# Mutating a minibinder against rat ADP-ribosylation factor-like protein 5A

The target was ADP-ribosylation factor-like protein 5A from Rattus norvegicus.

Target sequence: GILFTRIWRLFNHQEHKVIIVGLDNAGKTTILYQFSMNEVVHTSPTIGSNVEEIVVNNTRFLMWDIGGQESLRSSWNTYYTNTEFVIVVVDSTDRERISVTREELYKMLAHEDLRKAGLLIFANKQDVKECMTVAEISQFLKLTSIKDHQWHIQACCALTGEGLCQGLEWMMSRLKIR

Starting binder: SPFDGMSRAELFAMMFQLLMIMAELRREAESDDEEDREEAKEMIKMFKKMFKELMKKYMKKEQ

Modelled complex:
């Protein structure tokens, strides 16, 4: 069998890549800090790009603000290869910019390298009174129209960590060999 | 339990690491022959069980 060799290689892989995107102030960094484990945090920005690269616990997080300059979009494409999941963080209080998030989301999902990627949307700041509900965000983003990606929207509060573990559980449930 | 001494943050990070390992294994196994694919299925099943144990401990801890 190949079990020992395969496990050994997987655990010795130095970087597992995760993409986290959203508008500025959506809570991306705060969510990332919930992933940390008494961390050493590295940032190594690529010249000419707005991508922030942070290594936490042998996982390389690639984080950027969607809705930036169009000229930077081509630099993001190089990070899409072999991506299983994309995490999109939405500020549930930001009704004015949800249409920007929708536009950028669909441009990103059109990319060939993300064709098989699952989409996890964190509706952040759900602890704030009178925020958009999960149902409202789903409707504004037209998530039910997405038929070629598996997707999930999860209410969360990045500051407390509430809801984050349920998002991970959804990701785990999608990992099957058929 | 091998996870009894882990902090809430450590449990969360381990759950995420297991997710990434499972995703990579699934991608690798797509081209394997049937015997090797079945072996990979058993590995993913084992990792999912570990994930569920970690999640139970994570849910019990206070931030």
């Amino acid at each position: 069998g190949i079990l020992f060799t395969r496990i050994w290689r997987l655990f010795n892989h130095q970087e597992h890549k995760v993409i986290i995107v959203g508008l500025d102030n959506a809570g991306k960094t705060t969510i990332l800090y919930q992933f940390s484990m008494n961390e050493v945090v590295h940032t190594s920005p690529t010249i000419g790009s707005n991508v922030e690269e942070i290594v936490v616990n042998n996982t390389r997080f690639l984080m950027w603000d969607i809705g930036g300059q169009e000229s930077l979009r081509s630099s993001w494409n190089t990070y899409y290869t072999n991506t299983e999941f994309v995490i999109v963080v939405v500020d549930s209080t930001d009704r004015e910019r949800i249409s920007v998030t929708r536009e950028e989301l669909y441009k990103m999902l059109a990319h060939e390298d993300l064709r098989k990627a699952g989409l996890l949307i964190f509706a952040n700041k759900q602890d704030v009174k009178e925020c958009m509900t999960v149902a409202e965000i789903s409707q504004f983003l037209k998530l039910t129209s997405i038929k070629d990606h598996q997707w999930h929207i999860q209410a969360c509060c990045a500051l407390t960590g509430e809801g984050l573990c349920q998002g991970l559980e959804w990701m785990m449930s999608r990992l099957k060999i058929r | 339990s091998p996870f009894d001494g882990m902090s809430r943050a450590e449990l969360f990070a381990m759950m995420f690491q297991l997710l990434m390992i499972m995703a990579e294994l699934r991608r690798e196994a797509e081209s394997d022959d049937e015997e090797d694919r079945e072996e990979a299925k058993e590995m993913i099943k084992m990792f999912k069980k570990m994930f569920k144990e970690l999640m139970k401990k994570y849910m019990k801890k206070e931030q």

All structures and binding outcomes here were predicted by computer, and none was measured in an experiment.

## Trial 1: A23K

The binder mutation A23K was predicted to weaken binding greatly. A23, in the binder's first helix, had rested against target E84 and L175, and the variant could not be placed reliably. Lysine might have paired with E84, but was perhaps too long for the space.

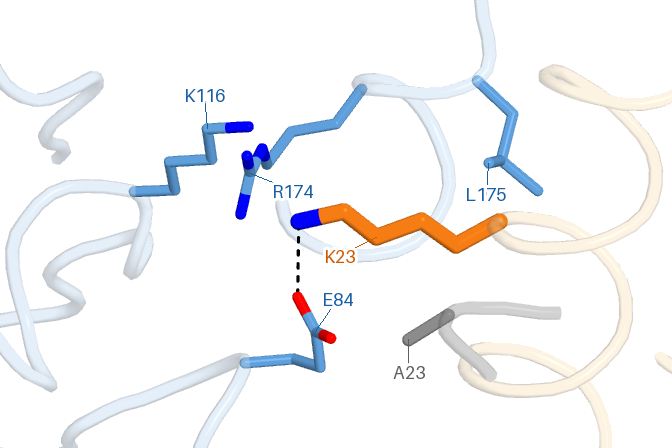
A23K near target E84, K116, R174 and L175, with the old side chain gray, the new one orange and target residues blue. Each close-up shows one of several predicted models, with close polar atoms joined by dashes; the description keeps to bonds found in a majority of the models.

## Trial 2: E30K

With E30K, the design was expected to be a much weaker binder. E30, late in the first helix, had formed a salt bridge with target K116. No dependable pose emerged, plausibly because the mutation turned that attraction into repulsion.

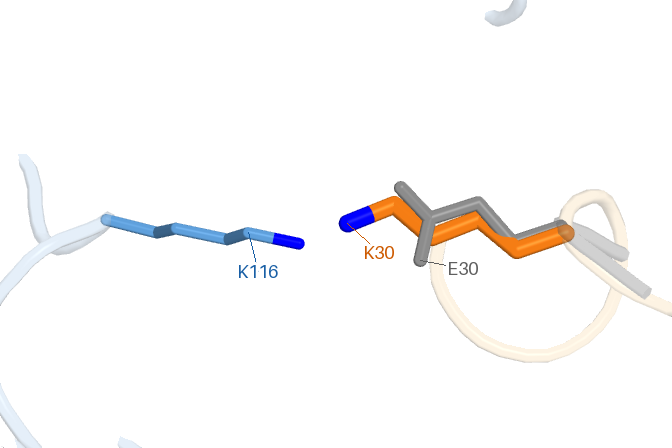
E30K beside target K116, with the variant laid onto the earlier design's pose.

## Trial 3: A23P/Y58F

A23P/Y58F was predicted to weaken binding sharply. A23 had touched target E84 and L175, while Y58, in the binder's second helix, had touched target C165. Proline can bend a helix, and phenylalanine lacks tyrosine's hydroxyl, but the pose was too uncertain to implicate either.

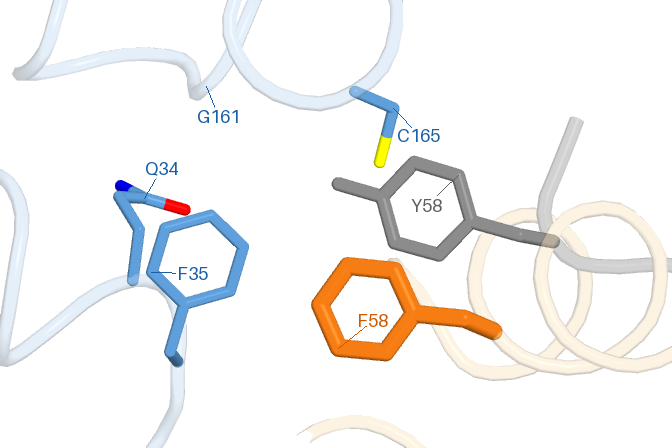
Y58F with target Q34, F35, G161 and C165.

## Trial 4: A23H/A29Q/A40F

A23H/A29Q/A40F gave what was expected to be a far weaker binder, with no trustworthy pose. A23 had sat against target E84 and L175, whereas A29 and A40, on different helices, had only grazed target R6 and I177. Enlarging all three may have caused crowding. The starting design remained the parent sequence.

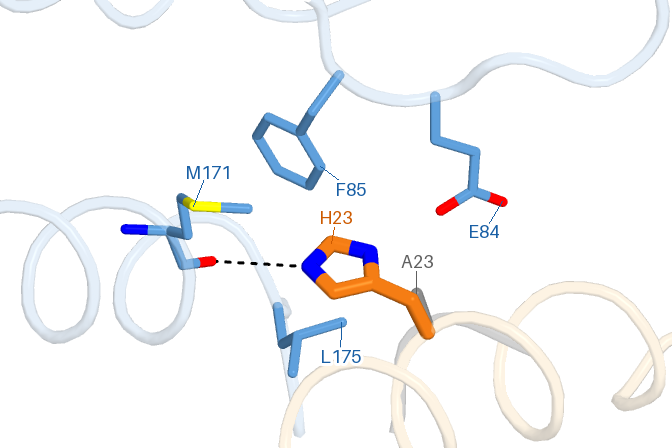
A23H with target E84, F85, M171 and L175.

## Trial 5: L19I/R26K/E62P

L19I/R26K/E62P was predicted to strengthen binding and became the parent sequence. In the first helix, I19 kept leucine's hydrophobic contacts with target L168, M171 and M172. K26 kept arginine's salt bridge with target E84 and its packing against L175, K176 and I177, but lost the hydrogen bond to the R174 backbone. Position 62, in the binder's tail, had no lasting contact before or after.

Elsewhere, the salt bridge from binder E28 to target R9 disappeared. The contacts did not explain the gain.

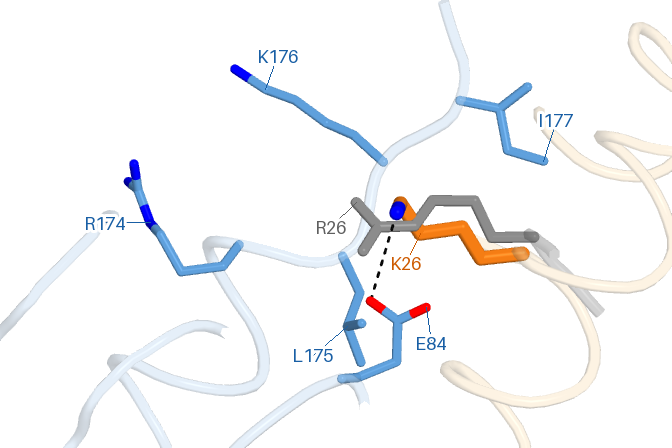
R26K with target E84, R174, L175, K176 and I177.

## Trial 6: F16I/K26R/K48D

The prediction for F16I/K26R/K48D was weaker binding, and the pose shifted. F16, in the first helix, had spanned target V18, F35, F61 and L168, while the smaller isoleucine reached only F61. R26 traded the salt bridge with target E84 for hydrogen bonds to the backbone of M172, S173 and L175. In the second helix, D48 lost lysine's bond to the target L175 backbone and scarcely met M172. Poorer hydrophobic filling at position 16 was a plausible cause, though not an isolated one.

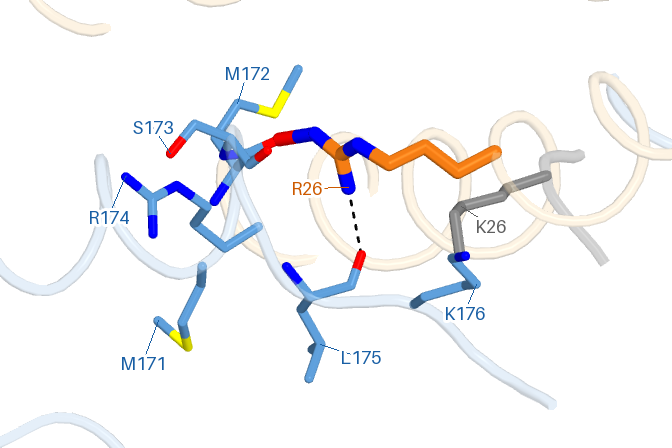
K26R near target M171 through K176, with the old binder laid onto the new pose.

## Trial 7: A23P/Y58F

On the current parent sequence, A23P/Y58F was expected to make a stronger binder, and it was carried forward. The pose shifted, taking position 23 from target E84 to I177. F58 kept target C165 and added F35, a nonpolar neighbor suited to a ring without a hydroxyl. Binder R8 gained hydrogen bonds to target S36 and the Q34 backbone, while binder F12 exchanged target Q34 and L164 for M37.

The same pair had fared badly in trial 3, so its effect evidently depended on the L19I/R26K/E62P background.

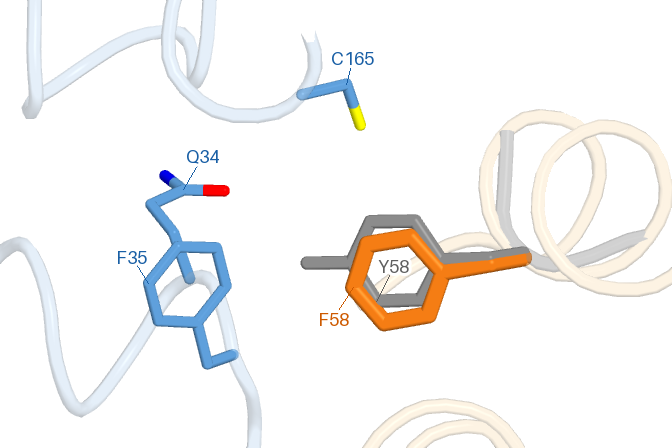
Y58F near target Q34, F35 and C165, with the old binder laid onto the new pose.

## Trial 8: R8S/Q17F/F51Y

A large predicted weakening of binding followed R8S/Q17F/F51Y, and no pose was convincing. R8 had supplied the bonds to target Q34 and S36, which serine was probably too short to keep. Q17, also in the first helix, had lain against target W8 and F11. F51, in the second, had covered target L168, E169 and M172, where an added hydroxyl might be awkward to bury. Any of these mutations could have been responsible.

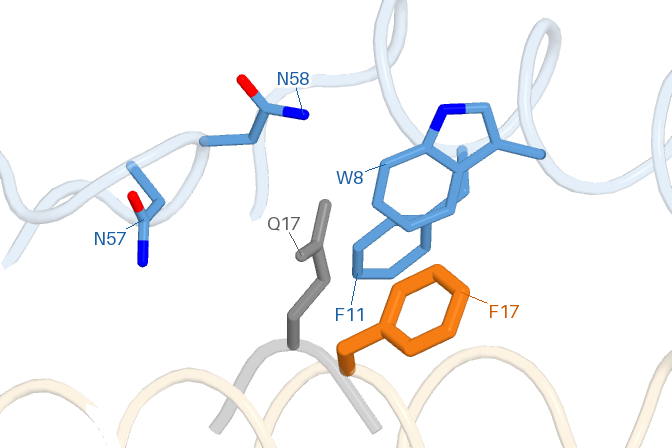
Q17F with target W8, F11, N57 and N58.

## Trial 9: K48R

K48R was predicted to leave binding about unchanged and was not kept. In this pose, lysine and arginine alike merely brushed target M172, so exchanging one positive side chain for another presumably mattered little.

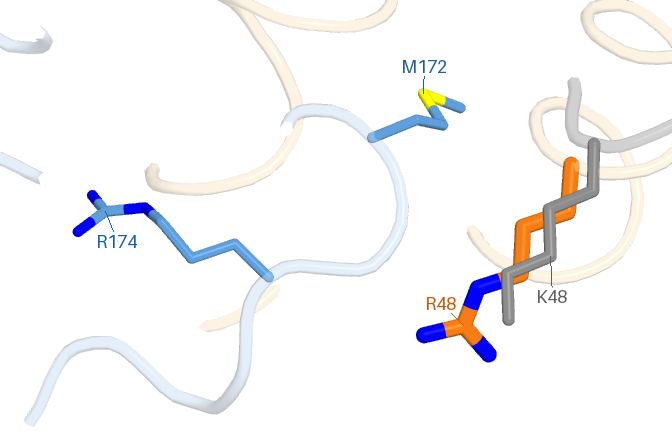
K48R with target M172 and R174.

## Trial 10: K26R/M55F

K26R/M55F was expected to yield a weaker binder. R26 kept lysine's hydrogen bond to the target R174 backbone and added one to the M172 backbone, but left K176. In the second helix, M55 had packed against target C165 and L168, whereas F55 met C165 and E169. Binder F12 also lost target F61. The extra hydrogen bond may not have compensated for the lost hydrophobic packing.

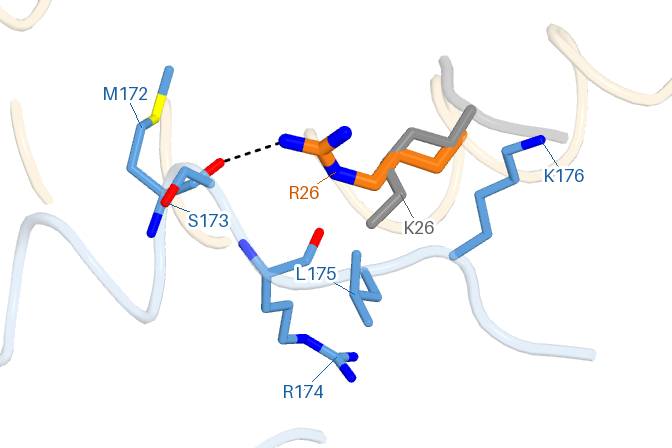
K26R with target M172, S173, R174, L175 and K176.

## Trial 11: I19E/P23V

I19E/P23V was predicted to weaken binding severely, leaving the binder's placement unresolved. I19 had nestled among target F85, L168, M171 and M172, and P23 had touched target I177. Burying glutamate among nonpolar side chains costs it its surrounding water, making I19E the likelier cause, although valine was not tested alone.

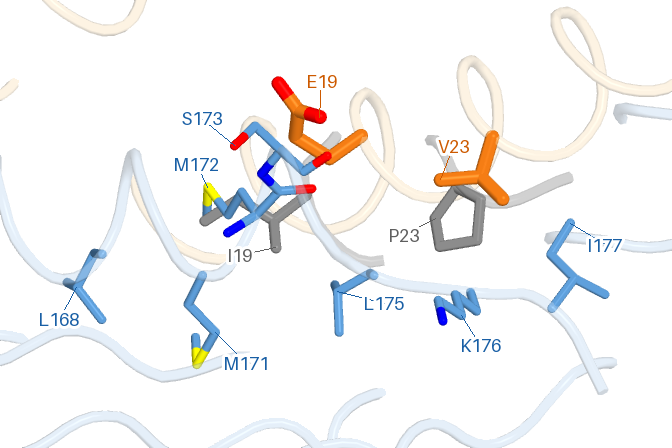
I19E and P23V with target L168, M171, M172, L175 and I177 among the residues drawn.

## Trial 12: D36I/M55F

The D36I/M55F variant was expected to be a much weaker binder. D36, in the second helix, had formed a salt bridge with target R6. Uncharged isoleucine could not replace it and hardly reached target L3. F55 again lost target L168, keeping only C165. Flexible methionine may have fitted better than a rigid ring, but M55F never appeared alone.

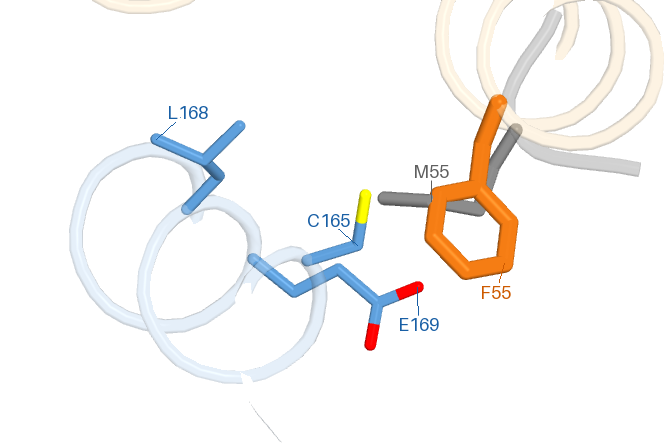
M55F with target C165, L168 and E169.

## Trial 13: E28D/E39D/A40V

E28D/E39D/A40V was predicted to weaken binding. In the first helix, E28 had packed against target L3 and I7, whereas the shorter D28 formed a salt bridge with target R6. In the second, D39 lost glutamate's hydrogen bonds to the backbone of target G1 and L3, while V40 pressed more closely on L3 than alanine had. Binder I21 and E24 also lost target I7. Glutamate's reach may therefore have mattered, since both aspartates preserved the charge.

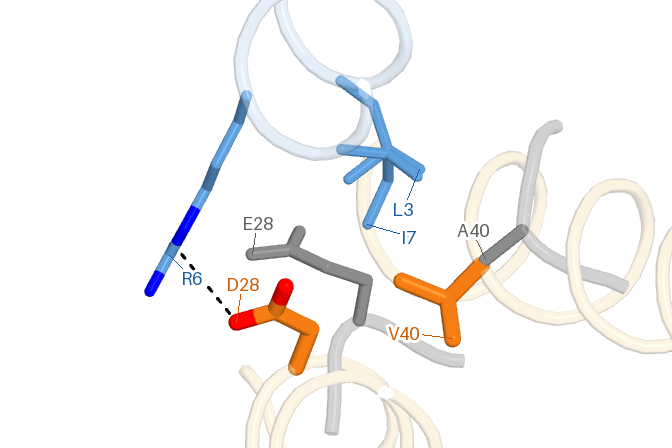
E28D and A40V with target L3, R6 and I7.

## Trial 14: I19K/E24Y

For I19K/E24Y, the expectation was a far weaker binder, and no credible pose was found. E24, in the first helix, had touched target I7, while I19 had occupied the hydrophobic patch around target F85 and M171. Together with trial 11, this suggested that the patch disfavored either charge, though both trials included another mutation.

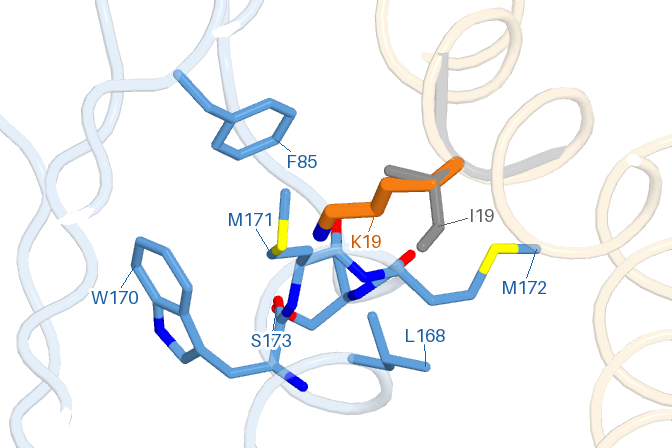
I19K near target F85, L168, M171 and M172, with the variant laid onto the earlier design's pose.

## Trial 15: F51M

F51M alone was predicted to weaken binding substantially. Phenylalanine had covered target L168, E169 and M172, but methionine retained only M172. Binder M55 picked up target E169, while binder L18 lost target M172 and binder Q63 lost target Y33 and S36. A slender chain apparently could not substitute for the broad ring.

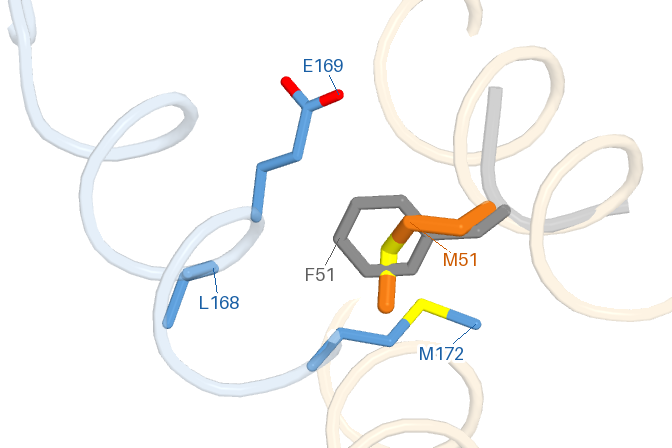
F51M with target L168, E169 and M172.

## Trial 16: F51I

F51I, too, was expected to produce a much weaker binder, this time without a reliable pose. Isoleucine is hydrophobic but short and branched, and probably could not span target L168, E169 and M172. Shape seemed to matter here as well as hydrophobicity.

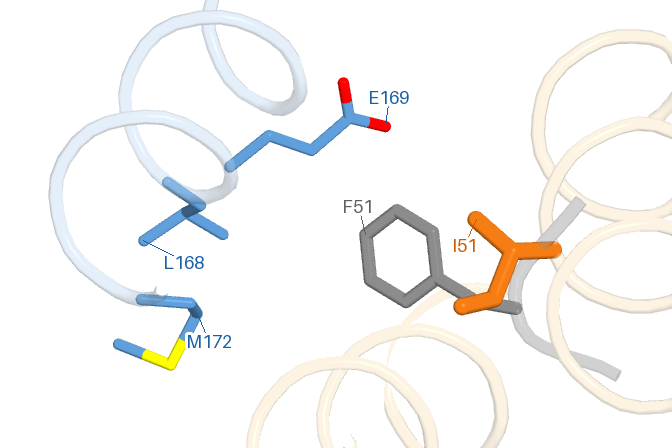
F51I with target L168, E169 and M172.

## Trial 17: L25F

L25F was predicted to strengthen binding and was kept. In the binder's first helix, L25 had touched target I7, and phenylalanine held that contact while also reaching target F4. The larger ring likely covered more of the nonpolar face of the target's N-terminal helix.

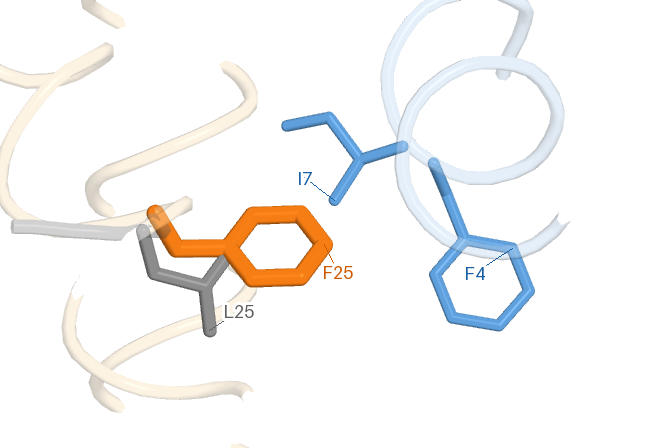
L25F with target F4 and I7.

## The best design

The best design carried L19I/A23P/L25F/R26K/Y58F/E62P and was expected to be a far stronger binder than the starting design, with a confidently modelled interface.

Final binder: SPFDGMSRAELFAMMFQLIMIMPEFKREAESDDEEDREEAKEMIKMFKKMFKELMKKFMKKPQ

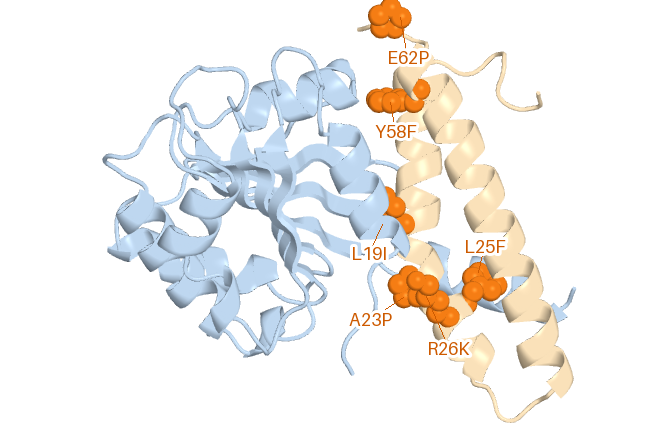
The final complex, with the target pale blue, the binder pale orange and side chains that differ from the start as orange spheres.

## What the target wants from a binder

The predictions favored hydrophobic coverage of two regions. On the surface formed by target V18, F35, F61, F85, C165, L168, M171 and M172, the binder placed phenylalanines at 12, 16, 51 and 58, isoleucine at 19 and methionine at 55. Along the target's N-terminal helix, binder I21 and F25 covered F4, I7, W8 and F11. Single mutations supported phenylalanine at 25 and 51 most directly.

Around these regions, the favored designs kept polar side chains with enough reach: binder R8 for target Q34 and S36, K26 for the target R174 backbone, D36 for target R6, and E39 for the target's N-terminal backbone. Binder position 48 accepted lysine or arginine.

The predictions argued against methionine or isoleucine at binder position 51 and, in the starting design, lysine at 23 or 30. Less certainly, because other mutations came along, they disfavored charge at 19, a smaller side chain at 16, phenylalanine at 55 and shortened glutamates at 28 and 39. A23P/Y58F was favored only after L19I/R26K/E62P, so it should be judged afresh in any other sequence.